The starting design was a 125-residue nanobody against a DUF1569 domain-containing protein from Bacteroidota. Structures and outcomes here are all model predictions, and experiments could show different effects on binding.

Target: MSSIFNDQDKNELLRRIEKVAPSNPAVWGKMNVNQMLSHCSEGLKMTTGALTPRRVLFPINVLGRLLKNKVLGAGEFRRNSPTAPELTITDTRDFEQEKGRLIAAVNELYAKGEAGIKEEIHPFFGKMTQKEWGILNYKHLDHHLRQFGV

Starting nanobody: QVQLVESGGGVVQTGDSLMLSCTVSGHTYSFHIDGWFRQTPRKQREFVAAIDNVGGVAIYGNSVKGRFTVSRDNAKNMVYLRMNSLKPEDTAVYFCAVYDLGIDLGLGIKVYLYWGQGTQVTVSS

The two are predicted to dock like this:
């Protein structure tokens, strides 16, 4: 399983982020490339505890827990689902600033390391191990990079 | 906009079986959970069963476990509740419910909940 805490996987993600250009079109969804970069940077905050979204309620929380291993498995996350408007970053941002911010955030999370992750609860999946956070962040970044053809 | 149409309710005898169905359309997102709740007068709506559209994982309320089965037909956009070994205490209005899930694994999840109008099930002694 790929993980943001694996050196080769982290470097793969960084190389793909470096390939992102201001004009890249989305393959699916409505975000532009700047919004995607900002979105991914915000997503890393859930792993550090800097972003704590409200947990889902019964029965969704039970199903989220039961589905965790399937969703975190080797396959790609399902590509055709749009991001909910409430979760979409919609403000305009400078491209080079947002690209740099994401690169920095990936490197900072990597430097903190798997053992440095204190957050234990995902709003959908429930209890998370440090290893599972690494897998989740890789899949989230991979999903959005694929969304933009990189 | 999700649209829900329930059918299959009626009056049956203790020990009988009955199948409820729900036609579900208009999902915005590719991941959703479809389920059944029930309500009797003077009580809160009780969870009966739910199933997701990805792994086909089903969960059940304690009072119906082992007797009821929830299932889906993705091709027909149908959700079913097969109720076996019915008891008078299963008498209720049964509601189809759909959770349409805007999932972002990095930022969270937004849940949109839709209800059907309900179908009466009455189990005679």
């Amino acid at each position: 399983m790929s993980s943001i805490f694996n050196d080769q996987d982290k470097n793969e993600l960084l190389r793909r982020i470096e390939k992102v250009a201001p004009s890249n079109p989305a393959v699916w969804g409505k975000m532009n490339v700047n919004q995607m970069l900002s979105h991914c940077s915000e997503g890393l905050k859930m792993t550090t505890g800097a972003l704590t979204p409200r947990r889902v309620l019964f029965p969704i929380n039970v199903l989220g827990r039961l589905l965790k291993n399937k969703v975190l498995g080797a396959g790609e996350f399902r590509r055709n689902s749009p991001t909910a408007p409430e979760l979409t970053i919609t403000d305009t941002r400078d491209f080079e600033q947002e690209k740099g911010r994401l690169i920095a955030a990936v490197n900072e999370l990597y430097a903190k390391g798997e053992a440095g992750i204190k957050e234990e609860i995902h709003p959908f999946f429930g209890k998370m191990t440090q290893k599972e956070w690494g897998i989740l962040n890789y899949k989230h970044l991979d999903h959005h990079l694929r969304q933009f053809g990189v | 906009q999700v649209q829900l149409v329930e059918s299959g309710g009626g009056v049956v005898q203790t020990g009988d079986s009955l199948m409820l169905s729900c036609t579900v359309s208009g999902h915005t997102y590719s991941f959703h959970i479809d389920g059944w709740f029930r309500q009797t007068p003077r009580k809160q709506r009780e969870f009966v069963a739910a199933i997701d559209n990805v792994g086909g994982v089903a969960i059940y309320g304690n009072s119906v476990k082992g007797r009821f089965t929830v299932s889906r037909d993705n091709a027909k956009n149908m959700v079913y509740l097969r109720m076996n070994s019915l008891k008078p205490e299963d008498t209720a209005v049964y509601f189809c419910a759909v959770y349409d899930l805007g999932i972002d694994l990095g930022l969270g999840i937004k849940v949109y909940l839709y209800w059907g109008q309900g179908t009466q099930v009455t189990v005679s002694s």

Numbering is sequential along each chain, not an antibody scheme. The nanobody covered a hydrophobic helical stretch of the target, from Pro59 to Leu67, using all three CDRs and framework Phe47. CDR3 also reached the target's Phe77, Phe124, Phe125 and a histidine cluster, while CDR1 lay along the target's Arg78 to Ala84 segment. Below, swapped residues are the nanobody's and their contact partners are the target's.

## Mutant 1: position 29

Tyr29 to Glu replaced a CDR1 ring that rested on Pro82 and Ala84. The predicted effect was negative. Glu only grazed Arg79, Asn80 and Ser81, probably because a flexible, charged chain cannot cover proline as a flat ring does.

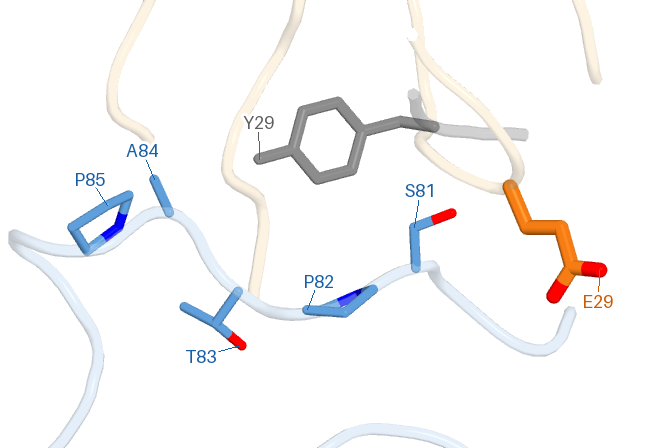
Tyr29 to Glu near target Pro82 and Ala84, with the old side chain gray, the new one orange and target residues blue. Throughout, dashed lines are the polar contacts of just the one model drawn; the text goes by what most predictions agree on, which may be fewer bonds.

## Mutant 2: positions 101, 104 and 108

Leu101 to Met, Asp104 to Tyr and Gly108 to Tyr came together in CDR3. Leu101 had touched Ile60, Asp104 had hydrogen-bonded to His39, His140 and His144, and Gly108 had made only glancing contact. This mutant underperformed in silico and had no reliable pose. Lost histidine bonds or added bulk could each be responsible.

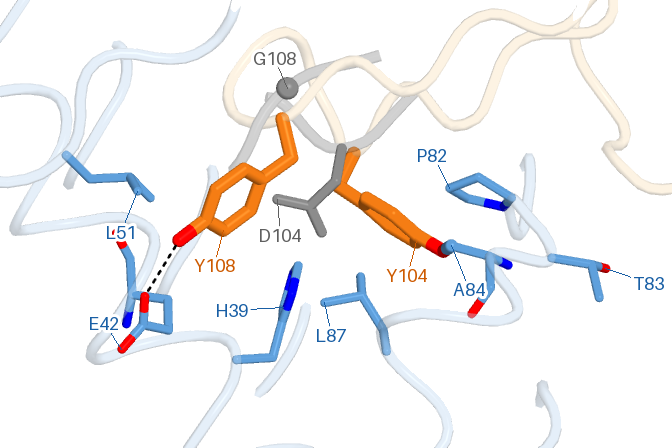
Asp104 to Tyr and Gly108 to Tyr, with target His39, Glu42, Leu51 and Leu87.

## Mutant 3: position 105

Leu105 to Gly removed a CDR3 side chain nestled against Val71, Phe77, Phe125 and Leu136, at a position whose backbone bonded to His122. The swap was expected to reduce affinity. Gly merely brushed Leu136 and His140, and the nanobody's Tyr29, Val54 and Lys110 also lost contacts. In this design, apparently, nothing made up for the vacated hydrophobic pocket.

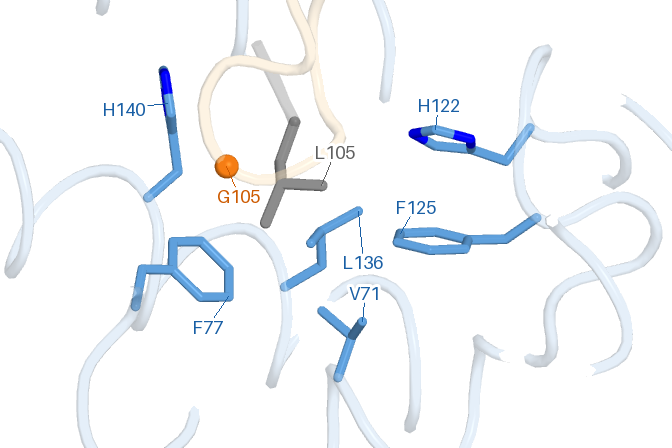
Leu105 to Gly among target Val71, Phe77, Phe125 and Leu136.

## Mutant 4: position 52

Asp52 to Tyr changed a CDR2 residue lying against Leu67. Predicted binding was essentially unchanged, and the starting design remained the current lead. Tyr covered Val62, Leu63 and Leu66 and bonded to the Pro59 backbone, but CDR1 lost its contacts with the target's Ser81, Ala84 and Phe124. Gains and losses may have cancelled.

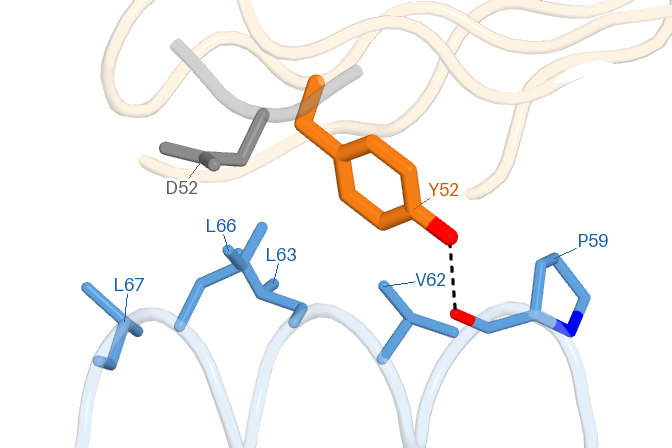
Asp52 to Tyr beside target Pro59, Val62, Leu63, Leu66 and Leu67.

## Mutant 5: positions 30, 99 and 107

Ser30 to Gly in CDR1 accompanied Tyr99 to Phe and Leu107 to Met in CDR3. Ser30 had backbone hydrogen bonds with Arg78 and Ser81, Tyr99 sat on Pro59 and Ile60, and Leu107 met His39, Glu42 and Gly43. The predicted effect was positive, making this the current lead. Gly30 kept the Arg78 bond, Phe99 kept the same partners, and Met107 touched His39 and Glu42. These contacts don't explain the gain, and no single swap can be credited.

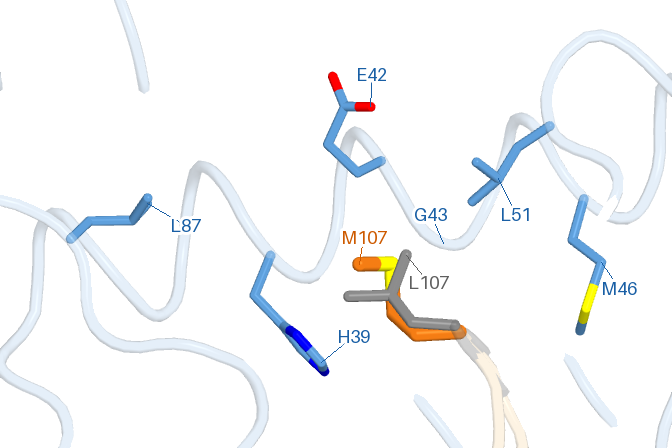
Leu107 to Met near target His39, Glu42 and Gly43.

## Mutant 6: positions 104, 106 and 108

Asp104 to Tyr, Gly106 to Gln and Gly108 to Ser altered the histidine-bonding aspartate and two glycines that lightly touched the target. By the model, this mutant was much less likely to bind, and its placement was uncertain. The loop may have needed the carboxylate, the glycines' backbone freedom, or both.

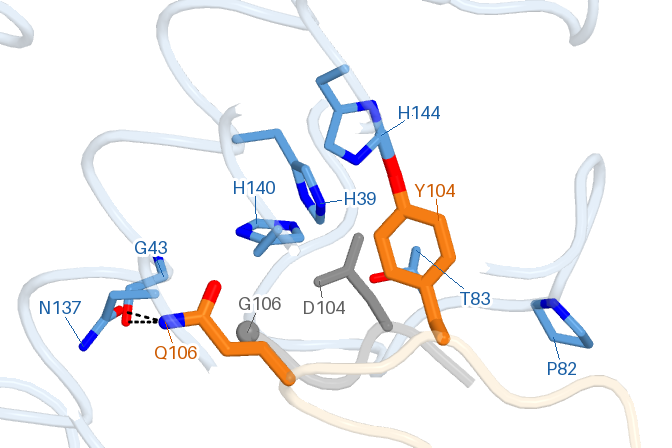
Asp104 to Tyr and Gly106 to Gln near target His39, His140 and His144.

## Mutant 7: position 33

Ile33 to Thr changed a CDR1 residue pressed against Ile60 and Leu63. This swap was expected to reduce affinity sharply, and no dependable pose emerged. Thr keeps the branched shape but is smaller and polar, which suggests that this spot needed a fully hydrophobic side chain.

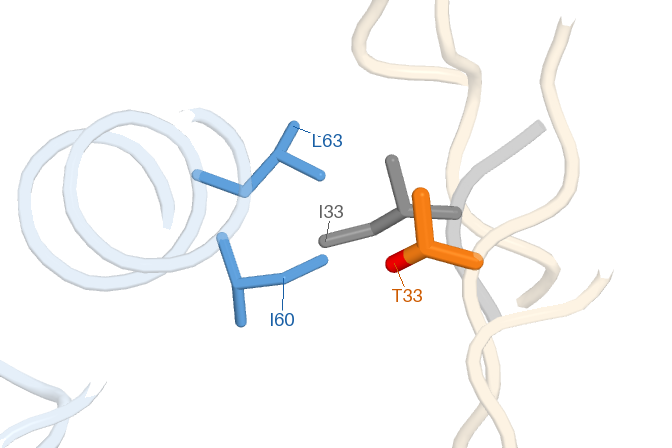
Ile33 to Thr next to target Ile60 and Leu63.

## Mutant 8: position 31

Phe31 to Tyr added a hydroxyl to a CDR1 ring touching Leu67 and Phe124. The mutant underperformed in silico. Tyr kept both partners, and the nanobody's Val111 gained contact with the target's Ile60, so the contacts offer no explanation. Perhaps the hydroxyl was costly to bury.

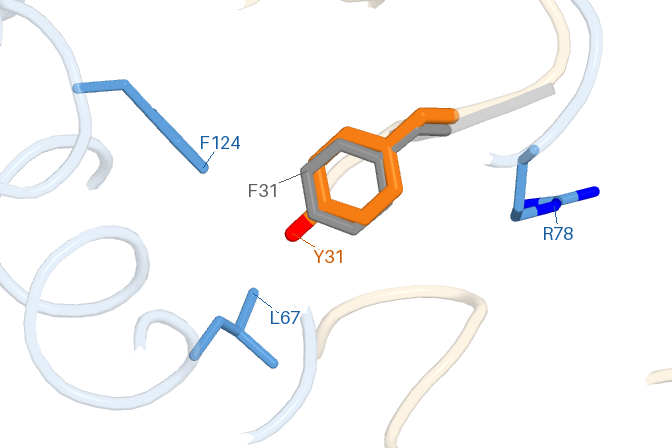
Phe31 to Tyr with target Leu67, Arg78 and Phe124.

## Mutant 9: position 108

Gly108 to Tyr, now alone, put a ring where glycine had skimmed Pro53 and Pro123. The predicted effect was strongly negative. Tyr hardly reached His39, and the pose moved. The nanobody's Leu105 gained the target's Lys139, His140 and His143 but lost its backbone bond to His122. The ring probably disturbed the loop while adding little packing itself.

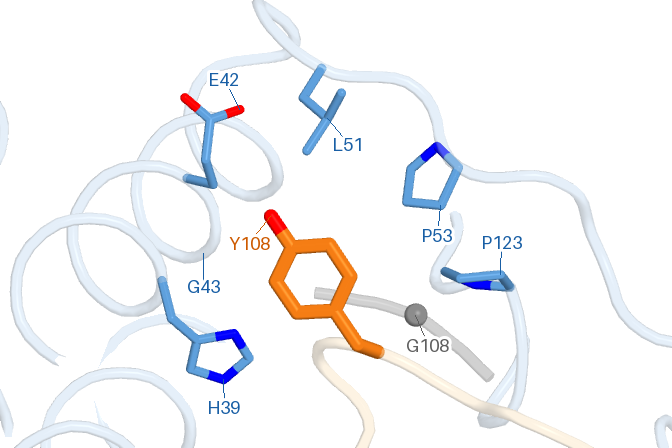
Gly108 to Tyr with target His39, Pro53 and Pro123.

## Mutant 10: positions 29, 105 and 110

Tyr29 to Phe, Leu105 to Gly and Lys110 to Arg were combined. Tyr29 had rested on Pro82, Leu105 had met Phe77 and Phe125 and bonded to His122, and Lys110 had no lasting partner. This mutant outperformed the current lead in silico and replaced it.

The pose shifted. Phe29 stayed on Pro82, Gly105 made only faint contacts, and Arg110 lay on Pro85 and bonded to the Thr83 backbone. The nanobody's Ile103 and Asp104 gained hydrogen bonds to the target's Ser81 and Thr83, respectively. Leu105 to Gly had been unfavorable alone, so its effect seemingly depended on context, though the contributions cannot be separated.

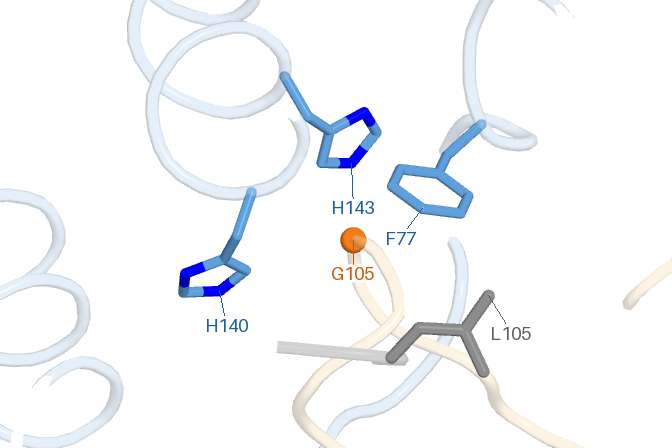
Leu105 to Gly near target Phe77, His140 and His143, with the old binder laid onto the new pose.

## Mutant 11: positions 29, 59 and 106

Phe29 to Glu, Ile59 to Leu and Gly106 to Asn touched all three CDRs. Phe29 had covered Pro82, Ile59 had met Val62 and Leu63, and the Gly106 backbone had bonded to His122. The model made binding far less likely and could not settle on a pose. Glu29 is a suspect, given mutant 1, but the other swaps may have contributed.

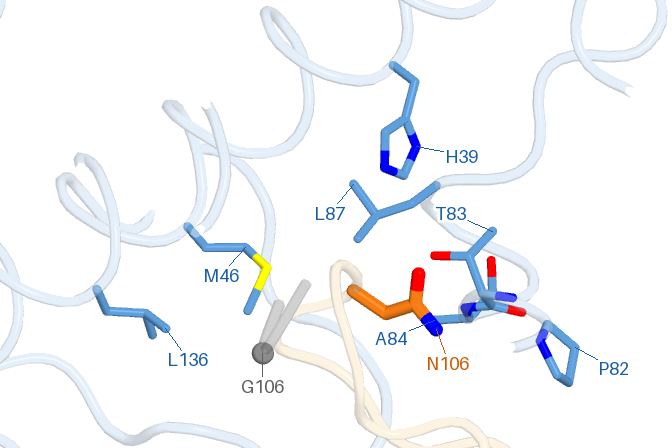
Gly106 to Asn near target His39, Met46 and Leu136, with the mutant laid onto the earlier design's pose.

## Mutant 12: positions 105, 106 and 108

Gly105 to Ser, Gly106 to Gln and Gly108 to Asn gave polar side chains to three CDR3 glycines. Gly106 had held the His122 bond, while the others barely met the target. These swaps were expected to reduce affinity. In a shifted pose, Ser105 and Gln106 grazed Glu42, and Asn108 touched Pro53 and bonded to the Arg54 backbone. The nanobody's bonds from positions 103 and 106 to the target's Ser81 and His122 disappeared, suggesting that the glycines had allowed a better-fitting loop shape.

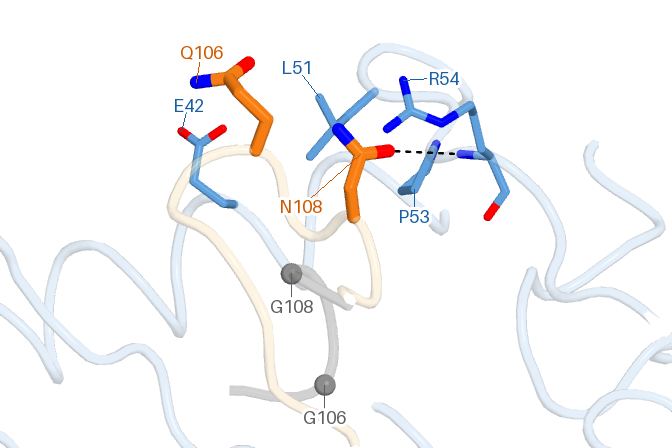
Gly106 to Gln and Gly108 to Asn near target Glu42, Pro53 and Arg54, with the old binder laid onto the new pose.

## Mutant 13: positions 29, 33 and 99

Phe29 to Ile, Ile33 to Arg and Phe99 to Leu changed the residues on Pro82, on Ile60 and Leu63, and on Pro59 and Ile60, respectively. The mutant underperformed badly in silico, with no trustworthy pose. A charge against the hydrophobic helix is a plausible cause, but two rings vanished too.

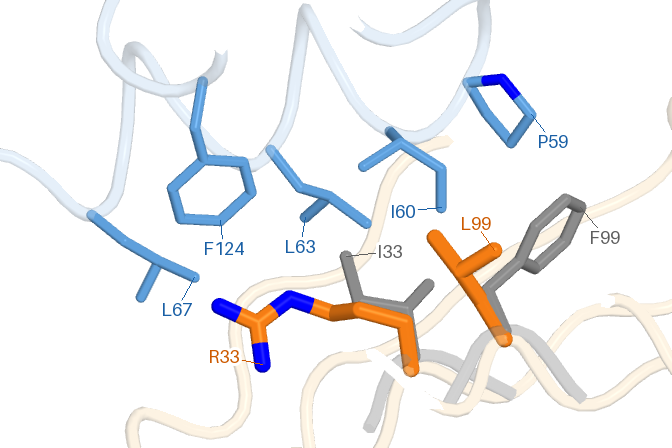
Ile33 to Arg and Phe99 to Leu near target Pro59, Ile60 and Leu63, with the mutant laid onto the earlier design's pose.

## Mutant 14: position 29

Phe29 to Val put a small aliphatic group in place of the ring on Pro82. The predicted effect was large and negative. Val only brushed Arg78, and despite some new contacts elsewhere, the nanobody's Phe31 and Ile33 lost the target's Phe124 and Ile60, respectively. Together with the Glu result, this suggested that a ring helped anchor CDR1.

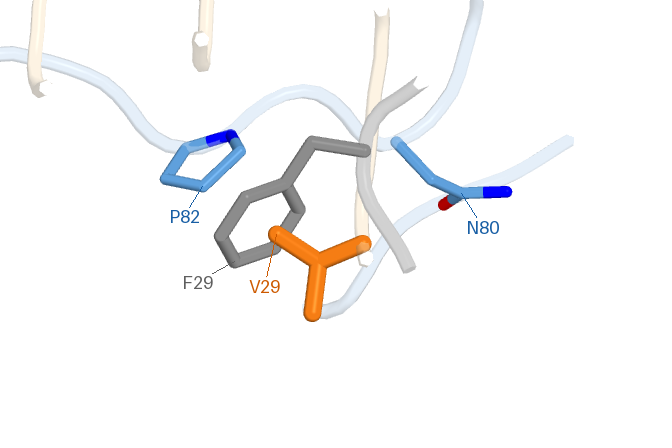
Phe29 to Val beside target Asn80 and Pro82.

## Mutant 15: positions 103, 104 and 107

Ile103 to Tyr, Asp104 to Leu and Met107 to Ile were made together. Ile103 had touched Phe124 and bonded through its backbone to Ser81. Asp104 had bonded to His39, Thr83 and His144, and Met107 had lain among Met46, Trp133, Leu136, Asn137 and His140. Expected affinity fell steeply, and the pose was unresolved. Leu cannot make Asp's side-chain hydrogen bonds, and branched Ile might not fit where flexible Met did, but neither swap was isolated.

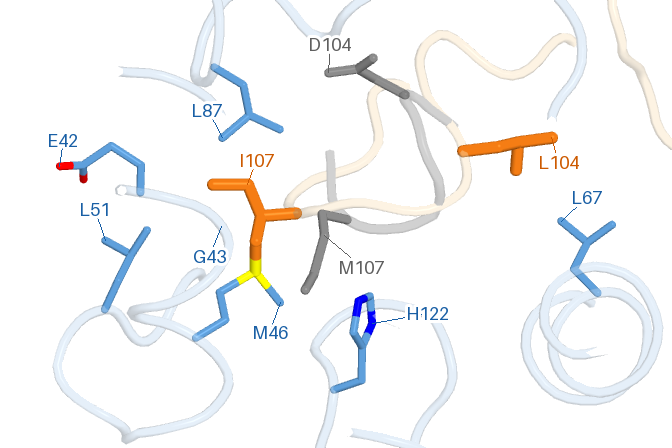
Met107 to Ile and Asp104 to Leu with target Glu42, Met46, Leu87 and His122.

## Mutant 16: position 103

Ile103 to Phe enlarged the residue that touched Phe124 and bonded to Ser81. This swap was expected to enhance affinity greatly, and it was kept. Phe packed against Phe77, His122, Phe124 and Phe125, retained the Ser81 bond and added a backbone bond with Pro82. The nanobody's Asp104 also bonded to the target's Pro82 backbone and His143, while losing His39. The ring probably filled the aromatic pocket that Leu105 had once occupied.

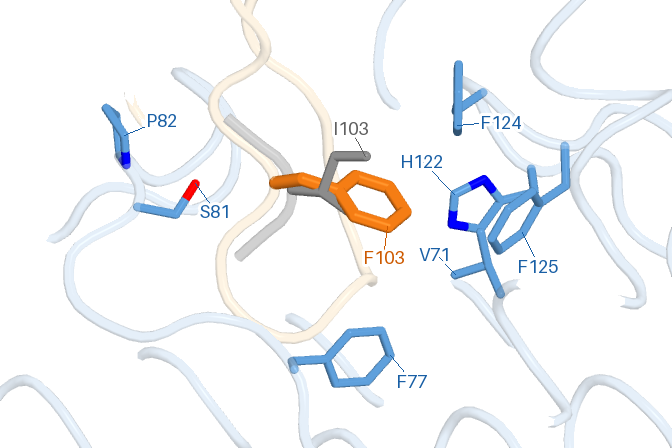
Ile103 to Phe among target Phe77, His122, Phe124 and Phe125.

## The resulting design

Mutant 16 was the best overall, far outperforming the start in silico with a confidently modelled interface. It carried Tyr29 to Phe, Ser30 to Gly, Tyr99 to Phe, Ile103 to Phe, Leu105 to Gly, Leu107 to Met and Lys110 to Arg.

Final nanobody: QVQLVESGGGVVQTGDSLMLSCTVSGHTFGFHIDGWFRQTPRKQREFVAAIDNVGGVAIYGNSVKGRFTVSRDNAKNMVYLRMNSLKPEDTAVYFCAVFDLGFDGGMGIRVYLYWGQGTQVTVSS

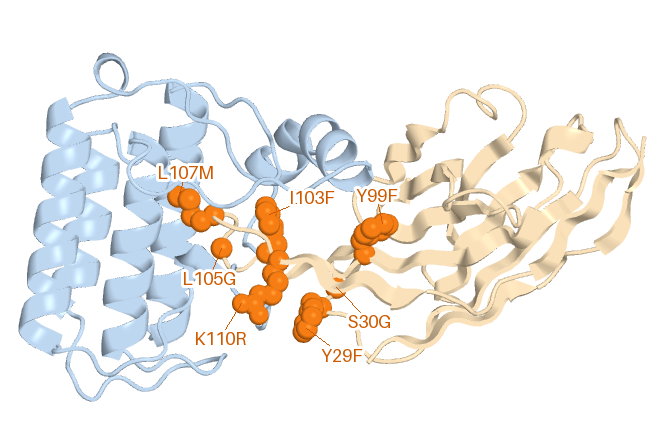
The whole final complex, with the target pale blue, the nanobody pale orange and side chains differing from the start as orange spheres.

## What this target wants

The predictions favored hydrophobic cover for the target's Pro59 to Leu67 stretch, supplied by the nanobody's Phe31, Ile33, Phe47, Val57, Ile59 and Phe99. They also favored a ring at nanobody position 29 on the target's Pro82, and Phe at 103 in the target's Phe77, Phe124 and Phe125 pocket. Asp104 by the target's histidines, Met107 by its Met46 and Leu136, and Arg110 by its Thr83 and Pro85 belonged to the best design, though none was tested alone.

The predictions argued against polar side chains at nanobody position 33, a hydroxyl on Phe31, losing the ring at 29, and leaving the target's aromatic pocket empty without compensating contacts. They also favored keeping Gly106 and Gly108: every mutant replacing either fared worse, although only Gly108 to Tyr was isolated.